# Side-chain replacements in a minibinder against a COQ10 START domain protein

The starting design is an 86-residue minibinder, and its target is the coenzyme Q-binding protein COQ10 START domain-containing protein from Magnetospirillum.

Starting design: MDYILTIRLSTDDGEEEFVLLLPGLDDDEASDDDIAAALERNAEAAPGLRSLTARLVSAAGTIKTFWLTRDDDGKITIRNSTHTVQ

Target: MALSGRMRADFPGLTPAQLYAIAADIEAYPTFIPWCRAARIVERADGIWRVENHFGAGPVDVTFTSLARPAPPDRLEITSTDGPFRDFRLAWRFAPIKTGGARAIAEYRLALKSPLLQGLAALSMGEVERRVLHNFHARACAIYKV

Every structure and every effect on binding described here is computed, with nothing measured at the bench.

The binder meets the target mainly through its first two strands and first helix. Along a helical stretch of the target, binder Ile7, Asn42 and Leu52 gather around Leu116, binder Leu20 meets Leu117, binder Leu22 and Leu39 lie against Leu120, and binder Leu25 rests on Leu123. Binder Ile4, Leu21 and Pro23 cover a neighboring patch made of target Trp35, Ala57, Pro59 and Val60, and binder Asp2 forms a salt bridge with target Arg131.

Each mutant is made from, and compared with, the best design so far, which we call the template.

1. The first mutant combines D2I, I7M and P23S. In the template, Asp2 pairs with target Arg131, Ile7 touches target Leu116, and Pro23 sits against target Trp35 and Ser124, with a backbone hydrogen bond to the serine. Against this target, the mutant is predicted to be a far worse binder than the template. It has no reliable bound position. Losing the charge pair or the proline ring could be costly, but the replacements cannot be judged separately.

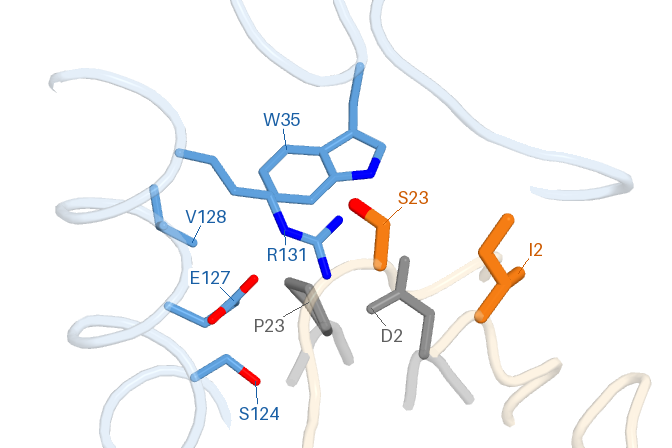
P23S and D2I overlaid on the template's pose near target Trp35, Ser124, Glu127, Val128 and Arg131, with old side chains gray, new ones orange and target residues blue. The close-ups each come from a single predicted structure, whose polar contacts are dashed; the text goes by what most predictions agree on, which may be fewer bonds.

2. Next come I4A, L21I and L52Q, each on a different strand. Binder Ile4 contacts target Pro59 and Val60, Leu21 contacts target Trp35 and Ala57, and Leu52 contacts target Leu116. If we introduce all three, we can expect much looser binding. The prediction settles on no clear complex. Shrinking one nonpolar side chain, reshaping another and making a third polar may erode the packing on both patches.

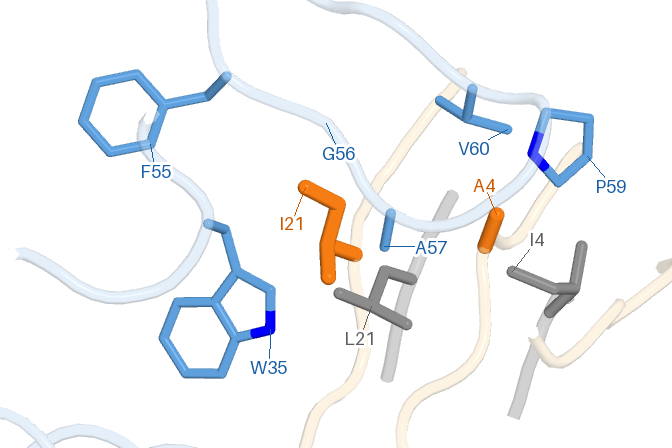
L21I and I4A beside target Trp35, Ala57, Pro59 and Val60.

3. N42I changes a residue in the binder's first helix that rests on target Leu116 and hydrogen-bonds to the backbone of target Pro115 and Leu116. With N42I, predicted binding deteriorates sharply versus the template. The binder can no longer be placed with confidence. Isoleucine branches close to the main chain, and that bulk may not fit so near the target's backbone.

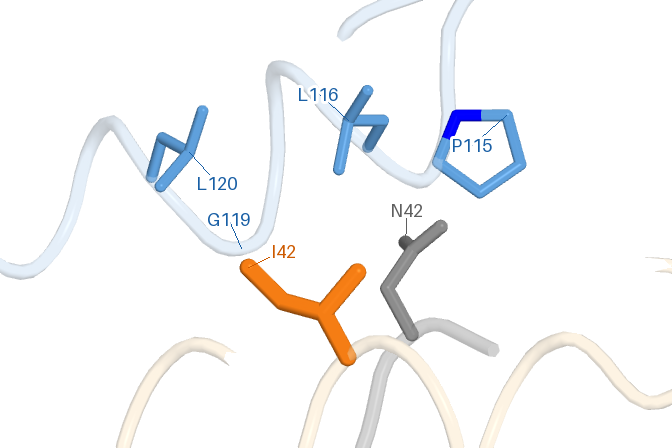
N42I with target Pro115, Leu116, Gly119 and Leu120.

4. N42A puts a methyl group in place of the same asparagine side chain, beside target Pro115 and Leu116. The N42A mutant is modelled as a better binder than the template, and becomes the new template. Ala42 still touches target Leu116, so the hydrogen bonds appear dispensable. Alanine favors helices, and the contrast with isoleucine suggests that this spot suits a compact side chain.

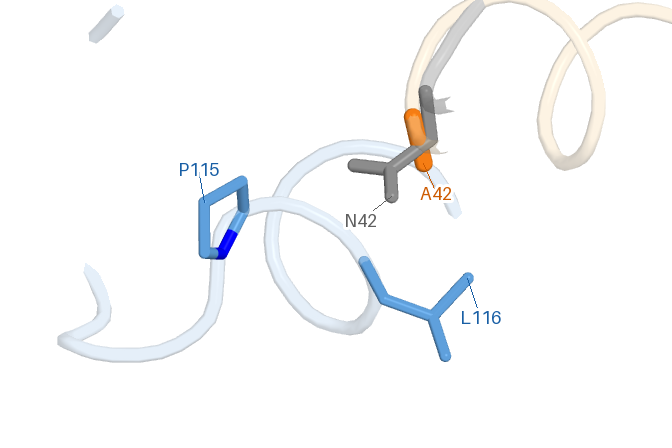
N42A next to target Pro115 and Leu116.

5. This mutant carries D2E, L5Y and I35A. Binder Asp2 makes the salt bridge to target Arg131, Leu5 grazes target Leu120, and Ile35, in the first helix, leans on target Leu123. With these introduced, the prediction is for much looser binding. No dependable binding mode emerges. Glutamate keeps the charge but lengthens the reach, tyrosine adds bulk and alanine removes packing, and any of these could be responsible.

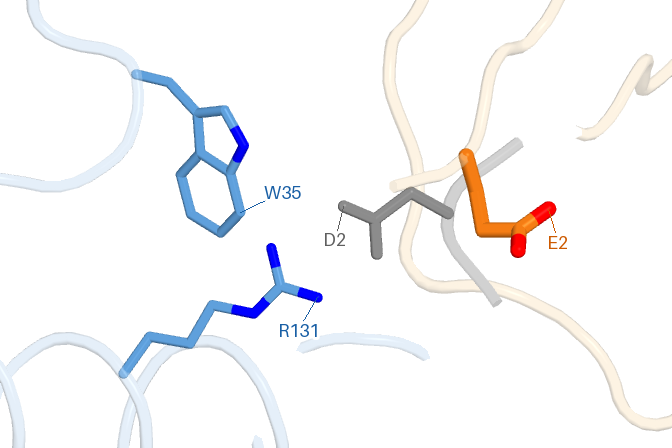
D2E overlaid on the template's pose, with target Trp35 and Arg131.

6. L5E alone puts an acid on the first strand, where leucine makes only slight contact with target Leu120. Computed binding falls far below the template's, and the binder's placement becomes uncertain. So light a contact hardly explains the loss. A charge may be poorly tolerated in these nonpolar surroundings, whether at the interface or within the binder's own fold.

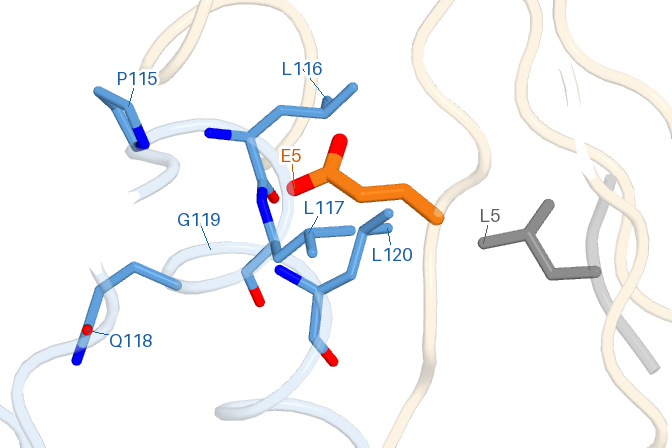
L5E overlaid on the template's pose, alongside target Pro115 through Leu120.

7. L20M replaces the second-strand leucine that lies against target Leu117. This mutant is predicted to be a far better binder than the template, and L20M is carried forward with N42A. Met20 keeps the contact with target Leu117 and also reaches target Ala121. Methionine is longer and unbranched, which probably lets it follow the helix surface more closely while staying nonpolar.

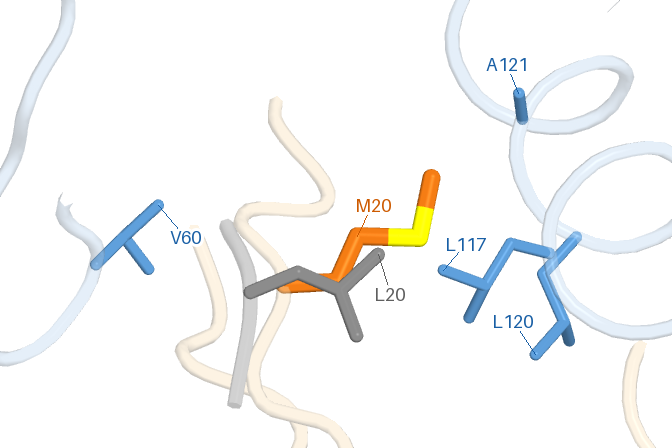
L20M among target Val60, Leu117, Leu120 and Ala121.

8. L21E changes the next residue along, a leucine nestled against target Trp35 and Ala57. If we introduce L21E, we can expect much weaker binding. No convincing complex is predicted. Burying a carboxylate on this nonpolar patch would strip it of water without supplying a countercharge, a likely reason for the loss.

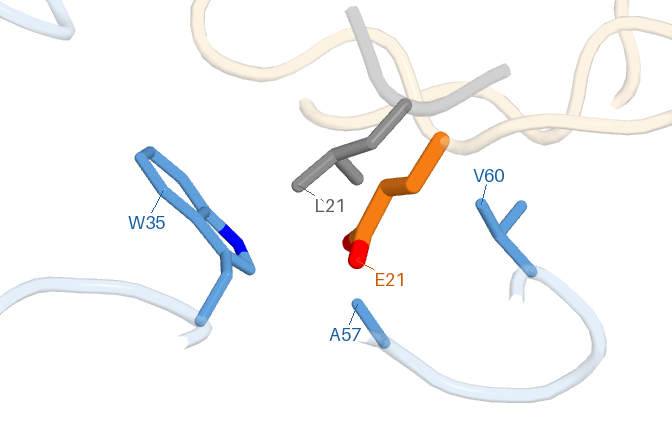
L21E facing target Trp35, Ala57 and Val60.

9. L25K swaps the second-strand leucine on target Leu123 for lysine. Modelled binding deteriorates greatly versus the template. Lys25 only brushes that leucine, and binder Val19, Met20 and Leu22 lose their contacts with target Pro59, Ala121 and Leu120, respectively. Binder Asp2 gains packing and a hydrogen bond with target Trp35, and Ile4 picks up target Val60, but these apparently cannot offset a loosened grip on the helix.

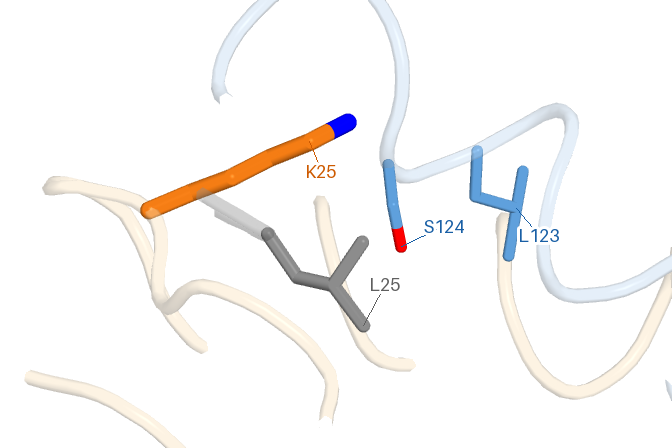
L25K beside target Leu123 and Ser124.

10. L22K, A38V and A42G arrive together. Binder Leu22 rests on target Leu120, Ala38 skims target Gly119, Leu120 and Leu123, and Ala42 touches target Leu116. The mutant is computed to be a far worse binder than the template. Its position on the target is unresolved. A charge on a greasy surface, extra bulk in a narrow space and a helix-weakening glycine are all plausible causes.

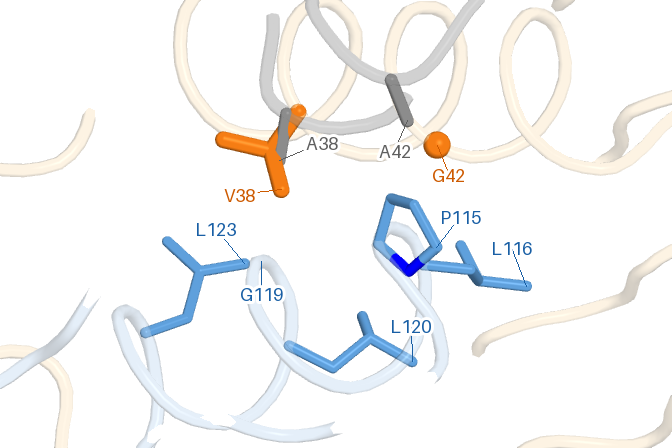
A38V and A42G with target Pro115, Leu116, Gly119, Leu120 and Leu123.

11. L25W puts a large aromatic ring where binder Leu25 meets target Leu123. If we make this replacement, predicted binding is much looser. Trp25 keeps that contact and adds a hydrogen bond to target Ser124, but binder Val19 parts from target Pro59 and binder Leu22 from target Leu120. Lysine brings these same losses, suggesting that leucine here helps seat the rest of the strand.

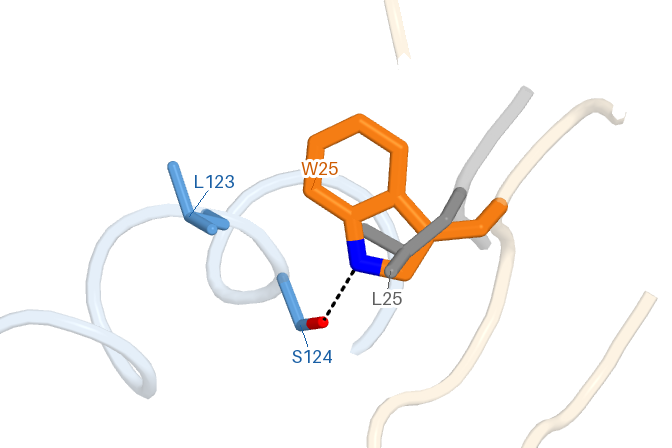
L25W beside target Leu123 and Ser124.

12. I7F enlarges the first-strand isoleucine that touches target Leu116. With I7F, predicted binding deteriorates versus the template. Phe7 reaches target Leu117 and Leu120 as well as Leu116, so the contacts alone do not explain the decline. The rigid ring may crowd a space that is already well filled.

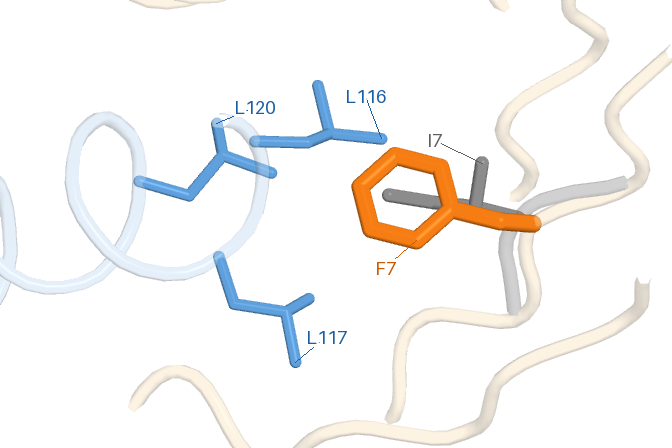
I7F among target Leu116, Leu117 and Leu120.

13. I4L moves the branch point of a first-strand side chain that, in the current template, sits on target Pro59. The I4L mutant is predicted to be a far worse binder than the template. Leu4 still meets the proline, but binder Val19 no longer does, and binder Leu21 loses target Ala57. Isoleucine's shape and preference for strands may help hold these neighbors in place.

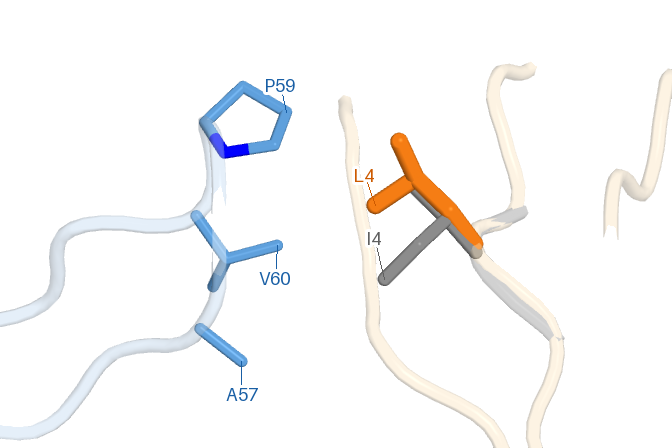
I4L near target Ala57, Pro59 and Val60.

14. F18W widens the second-strand aromatic residue that lies against target Leu117. If we introduce F18W, we can expect looser binding. Trp18 touches the same leucine, leaving no clear explanation in the contacts. The larger ring finds no new partner and may simply be harder to accommodate.

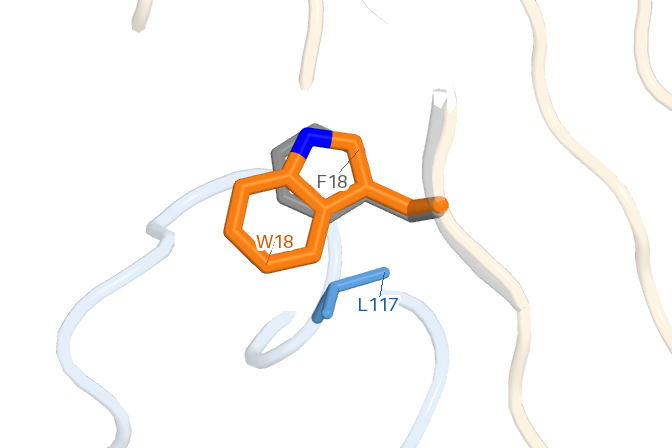
F18W with target Leu117.

15. D2W, L21Y and D34Y each install an aromatic ring. Binder Asp2 pairs with target Arg131, Leu21 lies on target Trp35 and Ala57, and Asp34, in the first helix, just reaches target Leu123. Computed binding drops steeply versus the template, with no trustworthy arrangement of the two proteins. Tryptophan cannot make the salt bridge and tyrosine may be too large at position 21, though neither effect is isolated.

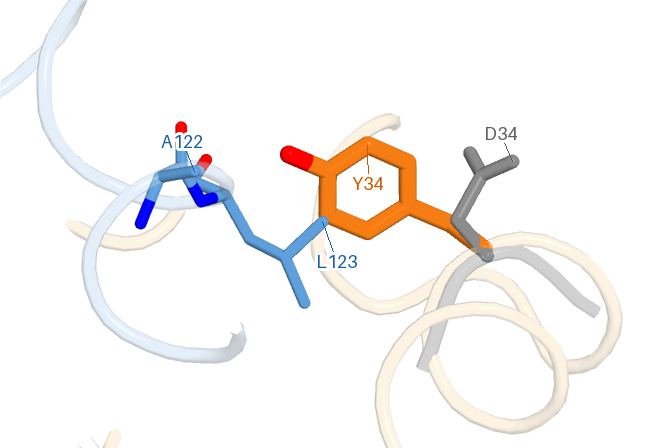
D34Y overlaid on the template's pose, near target Ala122 and Leu123.

16. L52F replaces the third-strand leucine that helps surround target Leu116. This mutant is modelled as a worse binder than the template. Phe52 keeps the same partner, so the cause is not evident from the contacts. As at binder position 7, an aliphatic side chain seems to fit around this target leucine better than a flat ring.

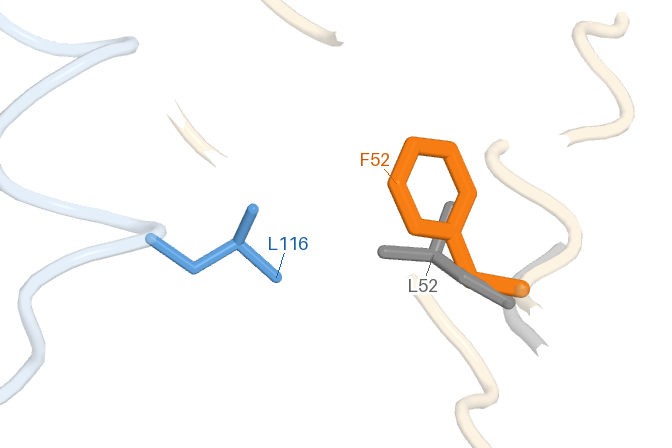
L52F next to target Leu116.

17. This mutant combines L5V, V19I and D34A. Binder Leu5 and Asp34 lightly touch target Leu120 and Leu123, respectively, while Val19 rests on target Pro59. With all three introduced, the prediction is for tighter binding, and the mutant becomes the template. Val5 has no consistent target contact, Ala34 still grazes target Leu123, and Ile19 now sits on target Val60, joined by binder Ile4. Better coverage of that valine may help, as may valine's liking for strands and alanine's for helices, but no single replacement can take the credit.

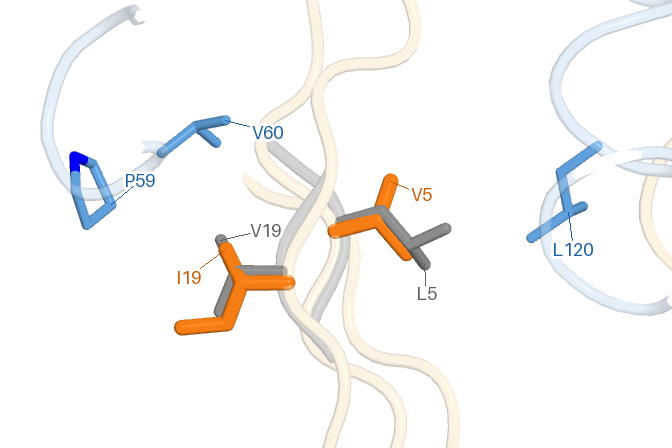
V19I and L5V with target Pro59, Val60 and Leu120.

18. I19V, L21P and K64R are made together. Binder Ile19 contacts target Val60, Leu21 contacts target Trp35 and Ala57, and Lys64, on the fourth strand, has no lasting contact with the target. Predicted binding deteriorates greatly versus the template, and the binder shifts position. Val19 touches target Val60 and Val62, Pro21 only skims Val62, and Arg64 remains unengaged. Binder Ile4 trades target Pro59 for Ala57, and binder Val5 and Ile7 gain target Leu117, while binder Leu9 and Met20 lose target Leu116 and Leu120, respectively. Proline, which lacks the backbone NH used in strand pairing, is a plausible cause, though it is not tested alone.

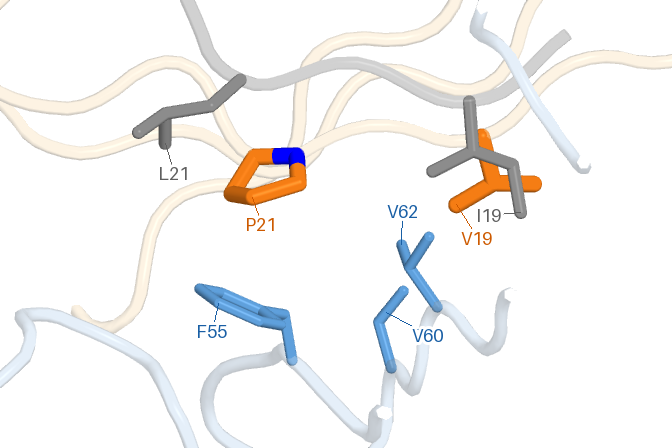
I19V and L21P with the template overlaid on the mutant's pose, near target Phe55, Val60 and Val62.

The best design overall is mutant 17, which carries L5V, V19I, L20M, D34A and N42A. It is predicted to bind far better than the starting design, and its interface is modelled with confidence.

Final design: MDYIVTIRLSTDDGEEEFIMLLPGLDDDEASDDAIAAALERAAEAAPGLRSLTARLVSAAGTIKTFWLTRDDDGKITIRNSTHTVQ

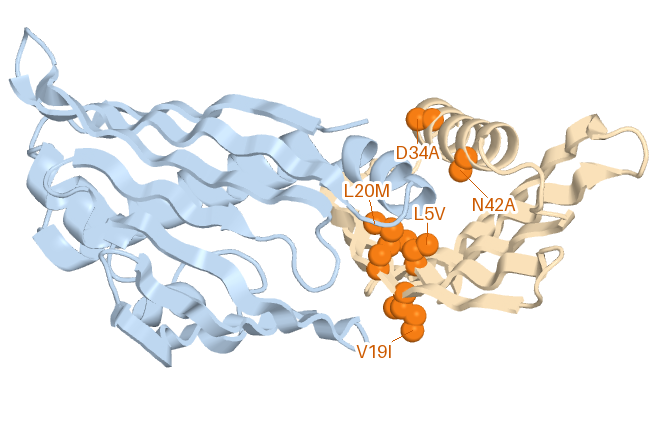
The whole final complex, with the target pale blue, the binder pale orange and the side chains that differ from the start as orange spheres.

The predictions favor a largely nonpolar binding face with closely matched shapes. Along the target's helix, binder Ile7, Leu9, Ala42 and Leu52 surround Leu116, and binder Phe18 and Met20 cover Leu117. Binder Met20, Leu22 and Leu39 meet target Leu120, while binder Leu25 and Ile35 hold target Leu123. The clearest individual gains come from flexible methionine at position 20 and compact alanine at 42.

On the adjoining patch, the favored design places Ile4 on target Pro59 and Val60, Ile19 on target Val60, and Leu21 on target Trp35 and Ala57. It also keeps Pro23 against target Trp35 and Ser124, and Asp2 paired with target Arg131, although those two binder positions are only ever changed alongside others.

The predictions argue against glutamate at binder positions 5 and 21, lysine at 25, and new or larger aromatic rings at 7, 18, 25 and 52. Even leucine at 4 or isoleucine at 42 is costly, so being nonpolar is not enough. Against this target, they favor side chains that fit the available space and leave their neighbors' packing intact.